Shaping a nanobody against a phage head closure protein

The starting design is a 114-residue nanobody (VHH) set against a phage head closure protein from Eubacteriales. All structures and binding effects here are predicted by computer, and none has been measured in a laboratory.

Target sequence: MRVSRLNHRVTIQRYAEYEDDHGISREGWVDLKTVWCSMNNLYGKEYWEAKQYSAENTIEFVIRYNACKDLSVNGYRLKQGNRLFNITSIDNVQYNNEMLKIKAIEVIA

Starting nanobody: QVQLVESGGGLVQVGGSLRLSCVVSGSYFNIFSVGWYRQAPGKRREMVADITFNGNTDYAGSVKGRFTISRDNAKKTSYLQMNNVKPEDTGVYYCRLLFFEYYWGQGTQVTVSS

Backbone model:
Amino acid sequence: MRVSRLNHRVTIQRYAEYEDDHGISREGWVDLKTVWCSMNNLYGKEYWEAKQYSAENTIEFVIRYNACKDLSVNGYRLKQGNRLFNITSIDNVQYNNEMLKIKAIEVIA
Amino acid sequence: QVQLVESGGGLVQVGGSLRLSCVVSGSYFNIFSVGWYRQAPGKRREMVADITFNGNTDYAGSVKGRFTISRDNAKKTSYLQMNNVKPEDTGVYYCRLLFFEYYWGQGTQVTVSS
Repeated sequence: MRVSRLNHRVTIQRYAEYEDDHGISREGWVDLKTVWCSMNNLYGKEYWEAKQYSAENTIEFVIRYNACKDLSVNGYRLKQGNRLFNITSIDNVQYNNEMLKIKAIEVIA
Repeated sequence: QVQLVESGGGLVQVGGSLRLSCVVSGSYFNIFSVGWYRQAPGKRREMVADITFNGNTDYAGSVKGRFTISRDNAKKTSYLQMNNVKPEDTGVYYCRLLFFEYYWGQGTQVTVSS
């Protein structure tokens, strides 16, 4: 994939335990890194699979494979400004460790 | 707004069974993974099991083979079936949706007696 097609930024957050400024243990979402991505709607087979779970409004984010080590469905979410996205799947495109497809749906409060 | 209510806890004898329920209110359940956690007195809260929106499960080693997590998306409910319970399973059990930062409620107490 050409770099010019990764034309959006998204922040990957990880759920973590941390110590606040008063020495008290807290847990919550922390920013891990912000990466370049593409963003696309689902269609075809993927759309129908997501529709079974009322997740047809899923956005497909594509990032470089090495952009975030150990990315997983549980324990991670995506942030873009004040928009938050729940990750539903991660796929290694063509199984060659070049790009990851991350399916996520925006959670609107 | 999402609220979770755990139930089904109580006193159970070693080797017995309990079924815990987690009922979620609000607009969003079907797309989220559900996690079950427990906390014994004086110990850190630990993961017990989780289940993805499409049914894939994962378990802590200490409960694998004895506990079963499930979900019913139509009822916005997750279940934790606890079989062959041991004294080490005593604690307060919590559920949560694995997206939202702050939904630790009261939990449901499980006490395993000999």

Residues are numbered sequentially along each chain, not by an antibody scheme. The binder's CDR1 lies against the target's Asn74, Asn86, Ile105, Val107 and Ile108, while Phe53 in CDR2 meets the target's Tyr53 and Thr88. CDR3 stretches across target residues from Tyr15 and Trp29 to Arg77, Asn86 and Val107. Framework residues Arg44 and Arg45 form salt bridges with the target's Glu17 and Glu27. Each step mutates the template, meaning the best design so far, and is compared with it.

1. Were the binder to carry F53Y, how would it fare against the target? Likely better, by prediction, so this variant becomes the template. The new tyrosine in CDR2 rests against the target's Tyr53 and Thr88, just as the phenylalanine does. It keeps the aromatic ring and adds a hydroxyl, which may suit these partly polar neighbors, though no new contact accounts for the gain.

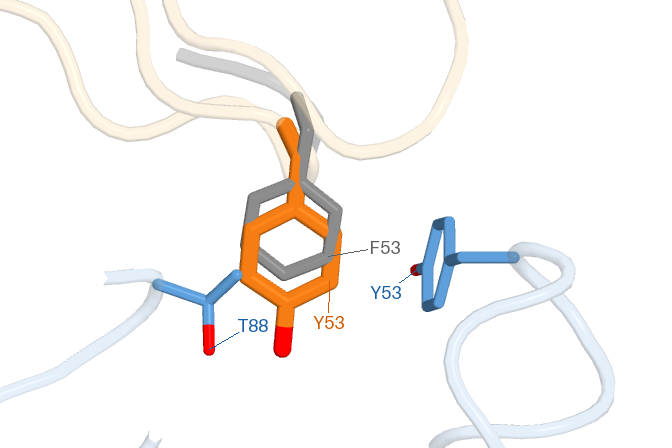
F53Y beside the target's Tyr53 and Thr88, with the old side chain gray, the new one orange and target residues blue. Each close-up shows one of several predicted models, with close polar atoms joined by dashes; the discussion ignores those that don't recur across predictions.

2. Taken together, are S33N, T52V, R96S and F99Y positive, negative or null for predicted affinity? Positive, most likely, and all four carry forward. The pose shifts. In CDR1, residue 33 trades a hydrogen bond with the target's Asn74 for one with the Ile87 backbone. In CDR2, Val52 settles against the target's Thr88, whereas Thr52 only grazes Val73. Residue 96 has no steady contact in either this variant or its template. In CDR3, Tyr99 keeps the target's Val107, gives up Trp29, Arg77, Leu84 and Phe85, and hydrogen-bonds through its backbone to Asn86 and also to the Ile108 backbone.

Elsewhere, the binder's Tyr37 gains a hydrogen bond to Asn74, and its Ile31 and Tyr53 reach Ser54 and Ala55, respectively. Its Ile31 loses a backbone bond to Asn86, and its Glu101 leaves Trp29. No single mutation can take the credit.

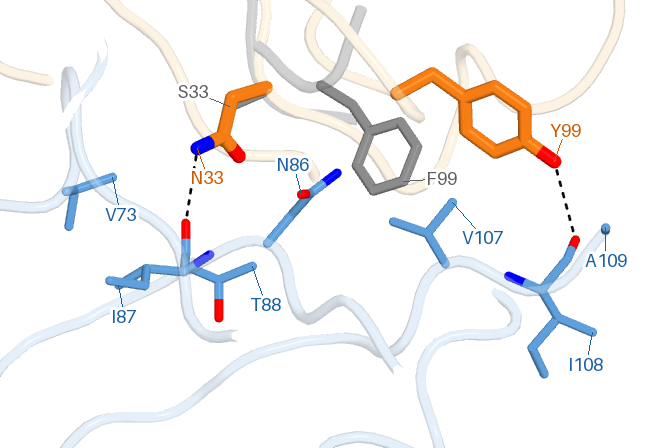
F99Y and S33N near the target's Asn86, Ile87, Val107 and Ile108, with the old binder laid onto the new pose.

3. In terms of predicted binding, is F100N an improvement or a regression? An improvement, and it joins the template. This CDR3 position keeps its backbone hydrogen bond to the target's Arg77 and its contact with Ala109. Asparagine gives up the ring's contact with Val107 and bonds to the Ile108 backbone. A small polar side chain may suit this spot at the target's C-terminus, where backbone groups are within reach.

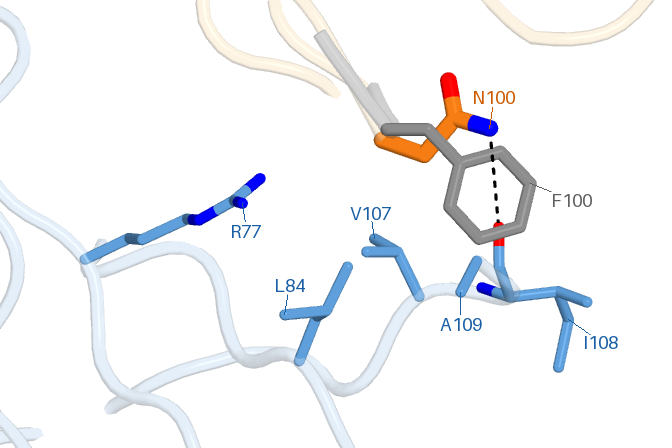
F100N with the target's Arg77, Val107, Ile108 and Ala109.

4. True or false: relative to the template, N100W would favor binding? False; it is predicted to disfavor binding, so Asn100 stays. Tryptophan keeps the target's Arg77 and Ala109 and restores contact with Val107, but loses the bond to the Ile108 backbone. Both aromatic residues now trail asparagine, which suggests that covering more surface here brings no advantage.

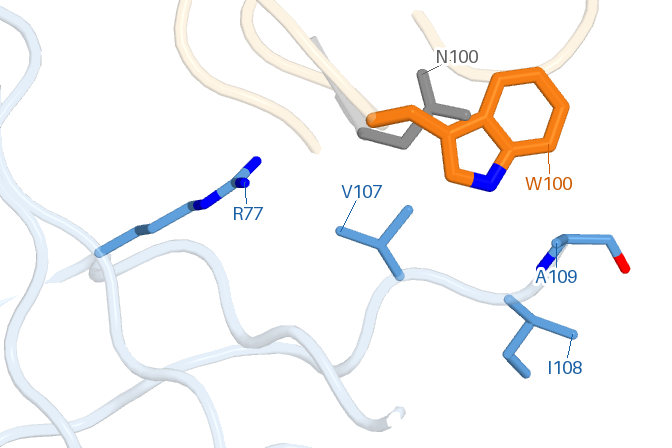
N100W with the target's Arg77, Val107, Ile108 and Ala109.

5. How would a binder carrying Y102H fare against the template? Far worse, by prediction, and the template stands. In CDR3, Tyr102 lies against the target's aromatic Tyr15 and Trp29. The histidine variant cannot be placed reliably, so its contacts are unknown. A smaller, more polar ring plausibly covers this aromatic patch less well.

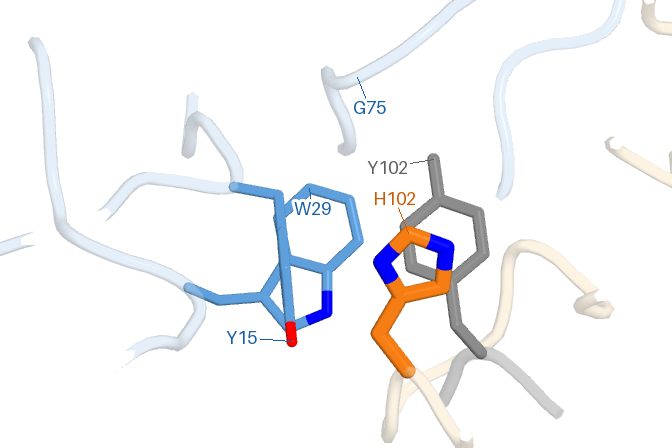
Y102H near the target's Tyr15, Trp29 and Gly75.

6. Is Y53R positive, negative or null for predicted affinity? Strongly negative, most likely, so tyrosine stays. In the template, the binder's Tyr53 nestles among the target's Tyr53, Ala55, Thr88 and Ile105. With arginine, no dependable pose emerges. These uncharged neighbors probably suit a flat ring better than a flexible chain with a positive tip.

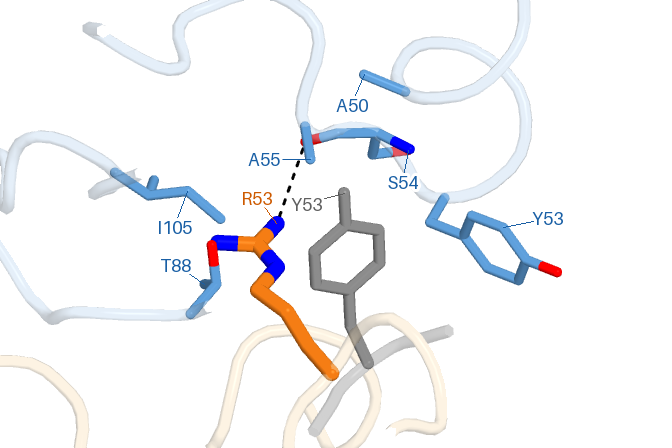
Y53R among the target's Tyr53, Ala55, Thr88 and Ile105.

7. Is the N54F variant an improvement or a regression in predicted binding? A large regression, and it is dropped. Asn54 in CDR2 leans on the target's Tyr53. A phenylalanine might seem a good partner for that ring, yet the variant's placement is uncertain. The contacts do not reveal why.

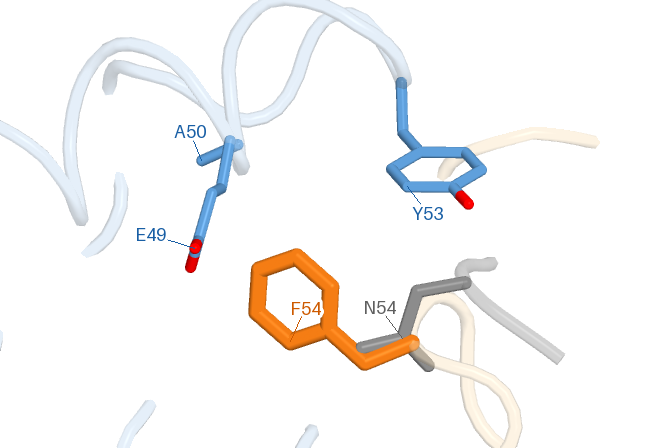
N54F near the target's Glu49, Ala50 and Tyr53.

8. True or false: Y53F would favor binding relative to the template? False; binding is predicted to weaken, so tyrosine remains. Phenylalanine touches the same target residues: Tyr53, Ala55, Thr88 and Ile105. Farther off, the binder's Phe32 gains contact with Asn86 and Ile105, while its Asn100 loses Ala109 and the bond to Ile108. As in step 1, the hydroxyl is favored without an evident bonding partner, perhaps because it subtly affects how the binder sits.

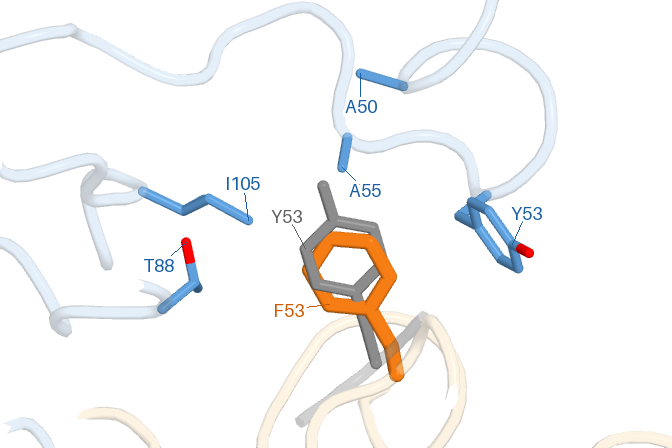
Y53F among the target's Tyr53, Ala55, Thr88 and Ile105.

9. Were the binder to carry L98S, how would it compare with the template? It is expected to do far worse, and leucine is kept. Leu98 in CDR3 fits against the target's Trp29 and Asn86, with its backbone hydrogen-bonded to Asn86. The serine variant finds no trustworthy pose. Serine has the same backbone groups, so the likelier problem is losing the side chain that fills this space.

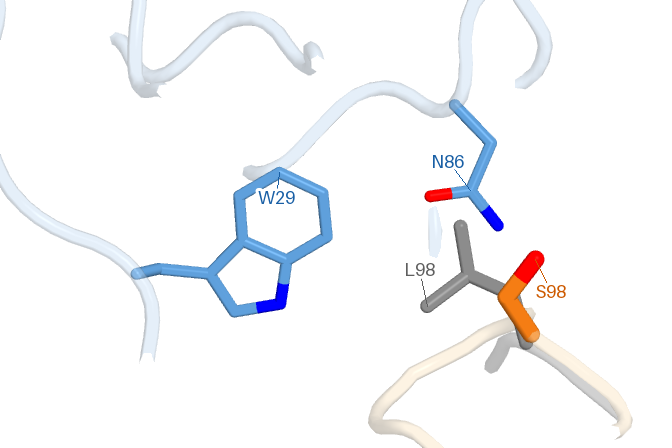
L98S beside the target's Trp29 and Asn86.

10. As a set, are I31Y, Y99F, N100G and Y102D positive, negative or null for predicted affinity? Heavily negative, most likely, and none is retained. The template's Ile31 touches the target's Ser54, Ala55 and Ile105, its Tyr99 and Asn100 bond to the Ile108 backbone, and its Tyr102 covers Tyr15 and Trp29. The set adds bulk in CDR1 and, in CDR3, removes a hydroxyl and an amide and swaps a ring for a charge. The resulting pose is unreliable, and this step cannot apportion the blame.

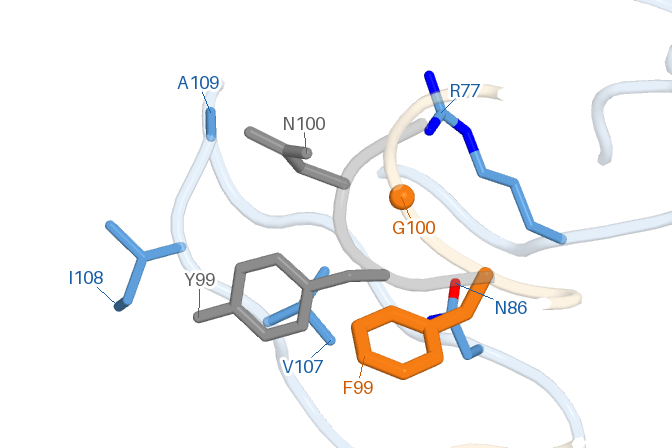
Y99F and N100G near the target's Arg77, Asn86, Val107 and Ile108, with the variant laid onto the earlier design's pose.

11. For predicted binding, does Y53I bring an improvement or a regression? A steep regression, leaving the template unchanged. Isoleucine still touches the target's Thr88 and Ile105 but misses its Tyr53 and Ala55. The binder also loses the Ile31 contact with Ser54, the Leu98 backbone bond to Asn86 and the Asn100 bond to Ile108. Hydrophobicity alone seems insufficient, since both rings tried here span a site that isoleucine only partly covers.

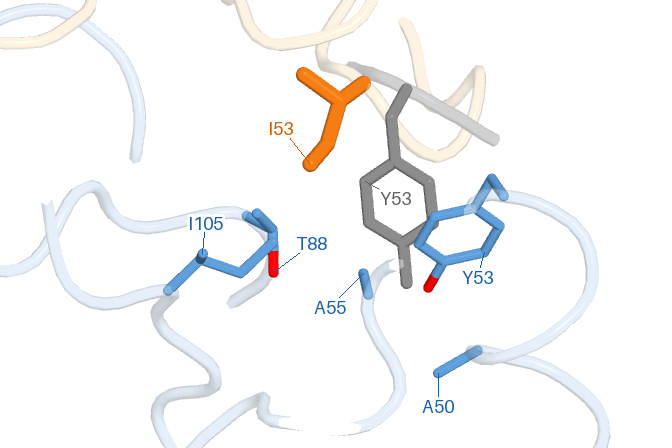
Y53I among the target's Tyr53, Ala55, Thr88 and Ile105.

12. True or false: D50N would favor binding to the target? False; predicted binding is about the same, and the template keeps Asp50. This CDR2 aspartate hydrogen-bonds to the target's Asn74, whereas asparagine merely brushes Val73 and Asn74. Neither the charge nor that bond appears to matter much, at least with a replacement of similar shape.

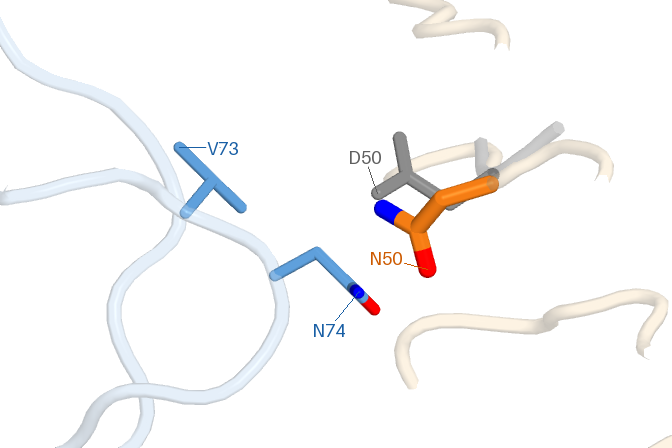
D50N beside the target's Val73 and Asn74.

13. How would the binder fare with N33F, Y53K, L98T and N100F together? Much worse than the template, by prediction, so all are discarded. Phenylalanines replace the amides that bond to the backbone of the target's Ile87 and Ile108. Lysine replaces the ring beside the target's Tyr53, and threonine shortens the side chain against Trp29. No credible pose results, and any of these changes could contribute.

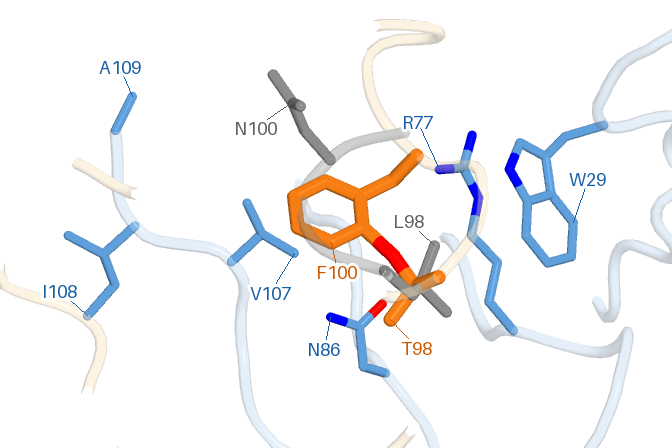
N100F and L98T near the target's Trp29, Arg77, Asn86 and Val107.

14. Is the combination of Y53F, L98F, N100F and Y102D positive, negative or null for predicted affinity? Very negative, most likely, and the template holds. The binder cannot be positioned with any assurance. Phenylalanine at 53 and at 100 has already trailed the template's residues in single comparisons. The set also enlarges residue 98 beside the target's Trp29 and Asn86 and removes the ring facing Tyr15, but these effects cannot be separated.

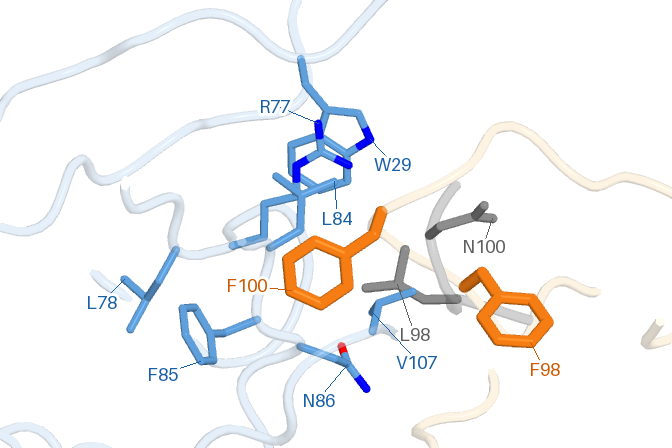
N100F and L98F near the target's Trp29, Arg77, Leu84 and Asn86.

15. In terms of predicted binding, is L98I an improvement or a regression? A major regression, so Leu98 stays. Isoleucine retains the backbone bond to the target's Asn86 but no longer fits snugly against Trp29 or Asn86. The binder's Tyr102 gains a bond to the Gly75 backbone, while its Met47 and Asp50 lose Asn74 and its Asn100 loses the bond to Ile108. Isoleucine matches leucine in size but branches closer to the backbone. Together with serine, this suggests that the site needs leucine's particular reach and shape.

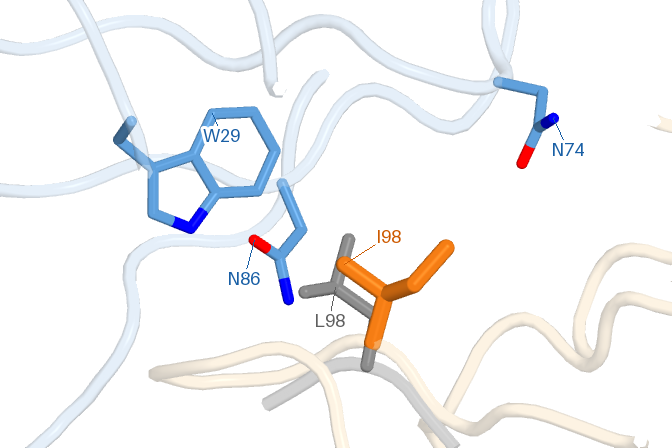
L98I near the target's Trp29, Asn74 and Asn86.

16. True or false: relative to the template, V34L would favor binding? True, according to the prediction, and the variant becomes the template. Neither valine nor leucine at this CDR1 position makes steady contact with the target, so contacts do not explain the gain. The larger side chain may adjust the nanobody's own packing. The binder's Asn100 even loses its bond to the target's Ile108, so that bond alone is unlikely to explain the earlier outcomes.

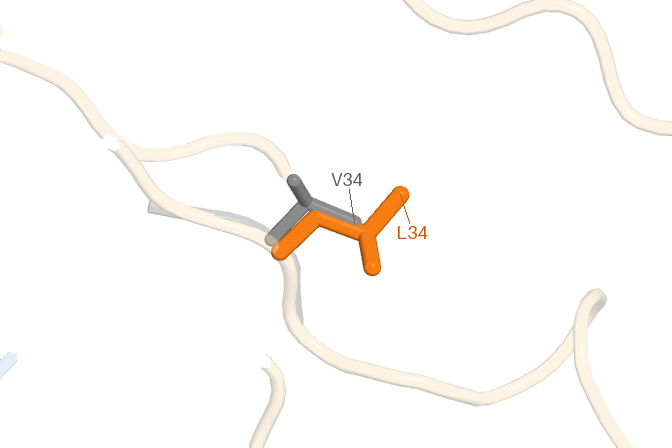
V34L, with no target residue close enough to be drawn.

17. Were the binder to carry N54R, how would it fare? Far worse than the template, by prediction, so asparagine stays. Asn54 now only skims the target's Tyr53, and arginine makes no lasting contact at all, despite the target's acidic Glu46 nearby. So small a change in contacts does not account for so large a drop.

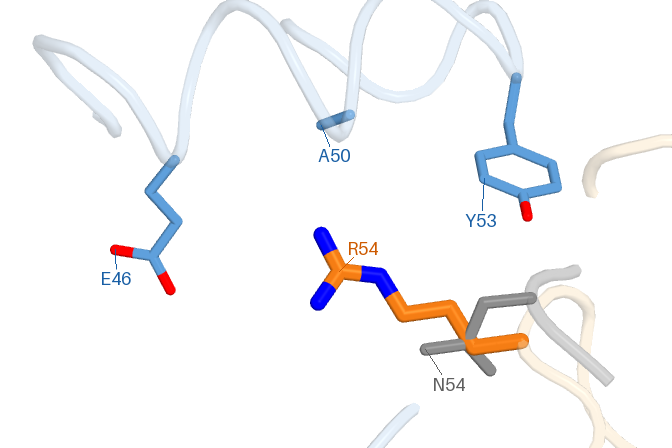
N54R near the target's Glu46, Ala50 and Tyr53.

18. Is N54D positive, negative or null for predicted affinity? Sharply negative, most likely, and it is set aside. Aspartate loses asparagine's light touch on the target's Tyr53. The binder's Asn30 meets that ring, but its own Tyr53 loses the target's Tyr53 and Ala55, and its Ile31 loses Ile105. With phenylalanine, arginine and aspartate all faring poorly, a small neutral residue at 54 may help keep the neighboring tyrosine seated.

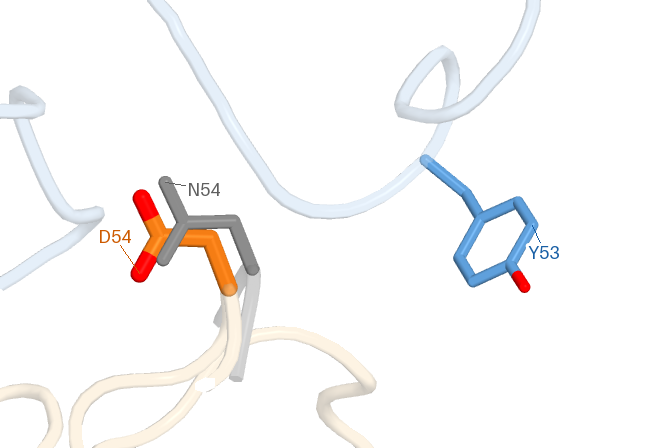
N54D beside the target's Tyr53.

19. On its own, is Y102D an improvement or a regression in predicted binding? A severe regression, and Tyr102 is kept. The ring lying against the target's Tyr15 and Trp29 gives way to a short, charged side chain, and the pose becomes uncertain. As with histidine, the patch appears to need a larger, less polar partner. This mutation may also have contributed to the results of steps 10 and 14.

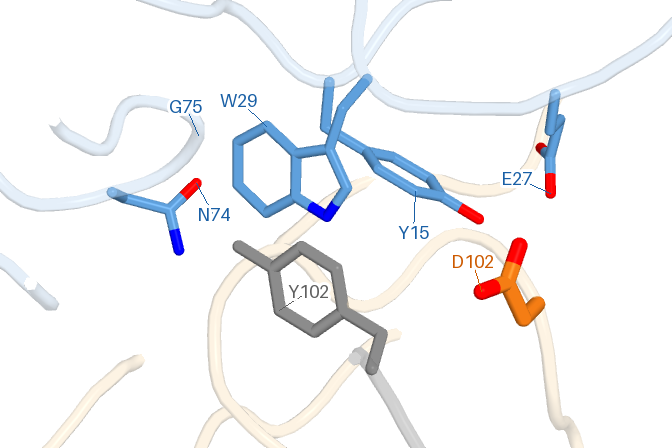
Y102D near the target's Tyr15, Glu27 and Trp29, with the variant laid onto the earlier design's pose.

The best design overall comes from step 16 and carries S33N, V34L, T52V, F53Y, R96S, F99Y and F100N. It is predicted to bind far better than the starting design, with moderate confidence in the modelled interface.

Final nanobody: QVQLVESGGGLVQVGGSLRLSCVVSGSYFNIFNLGWYRQAPGKRREMVADIVYNGNTDYAGSVKGRFTISRDNAKKTSYLQMNNVKPEDTGVYYCSLLYNEYYWGQGTQVTVSS

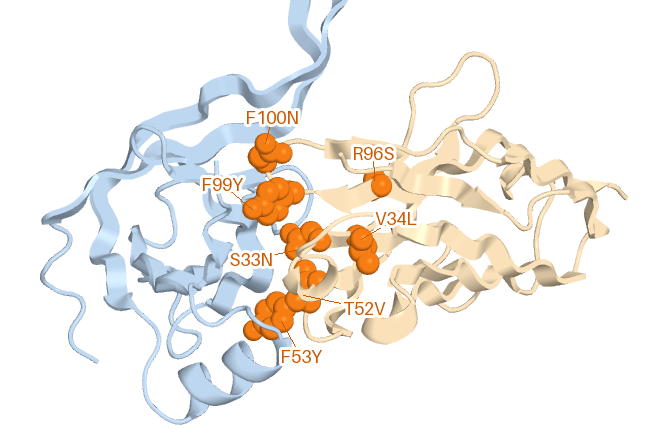
The whole final complex, with the target pale blue, the binder pale orange and side chains that differ from the start as orange spheres.

For this target, the predictions favor three closely fitted binder side chains. Tyrosine at 53 spans the target's Tyr53, Ala55, Thr88 and Ile105, leucine at 98 fits against Trp29 and Asn86, and tyrosine at 102 covers Tyr15 and Trp29. They also favor asparagine at 54, asparagine over large aromatics at 100, and leucine at 34, away from the interface.

The binder's Asn33, Val52 and Tyr99 engage the target's Ile87, Thr88 and the Asn86, Val107 and Ile108 patch, respectively, but are favored only as a group with Ser96. The binder's Ile31 contacts, its Tyr37 and Met47 contacts with Asn74, and its Arg44 and Arg45 salt bridges complete the interface, though none is tested alone. Position 50 accepts aspartate or asparagine.

The predictions argue against charge at 53, 54 or 102, bulk at 54 or 100, and a shorter or differently branched side chain at 98. Even close substitutes, such as phenylalanine at 53, isoleucine at 98 and histidine at 102, are expected to weaken binding.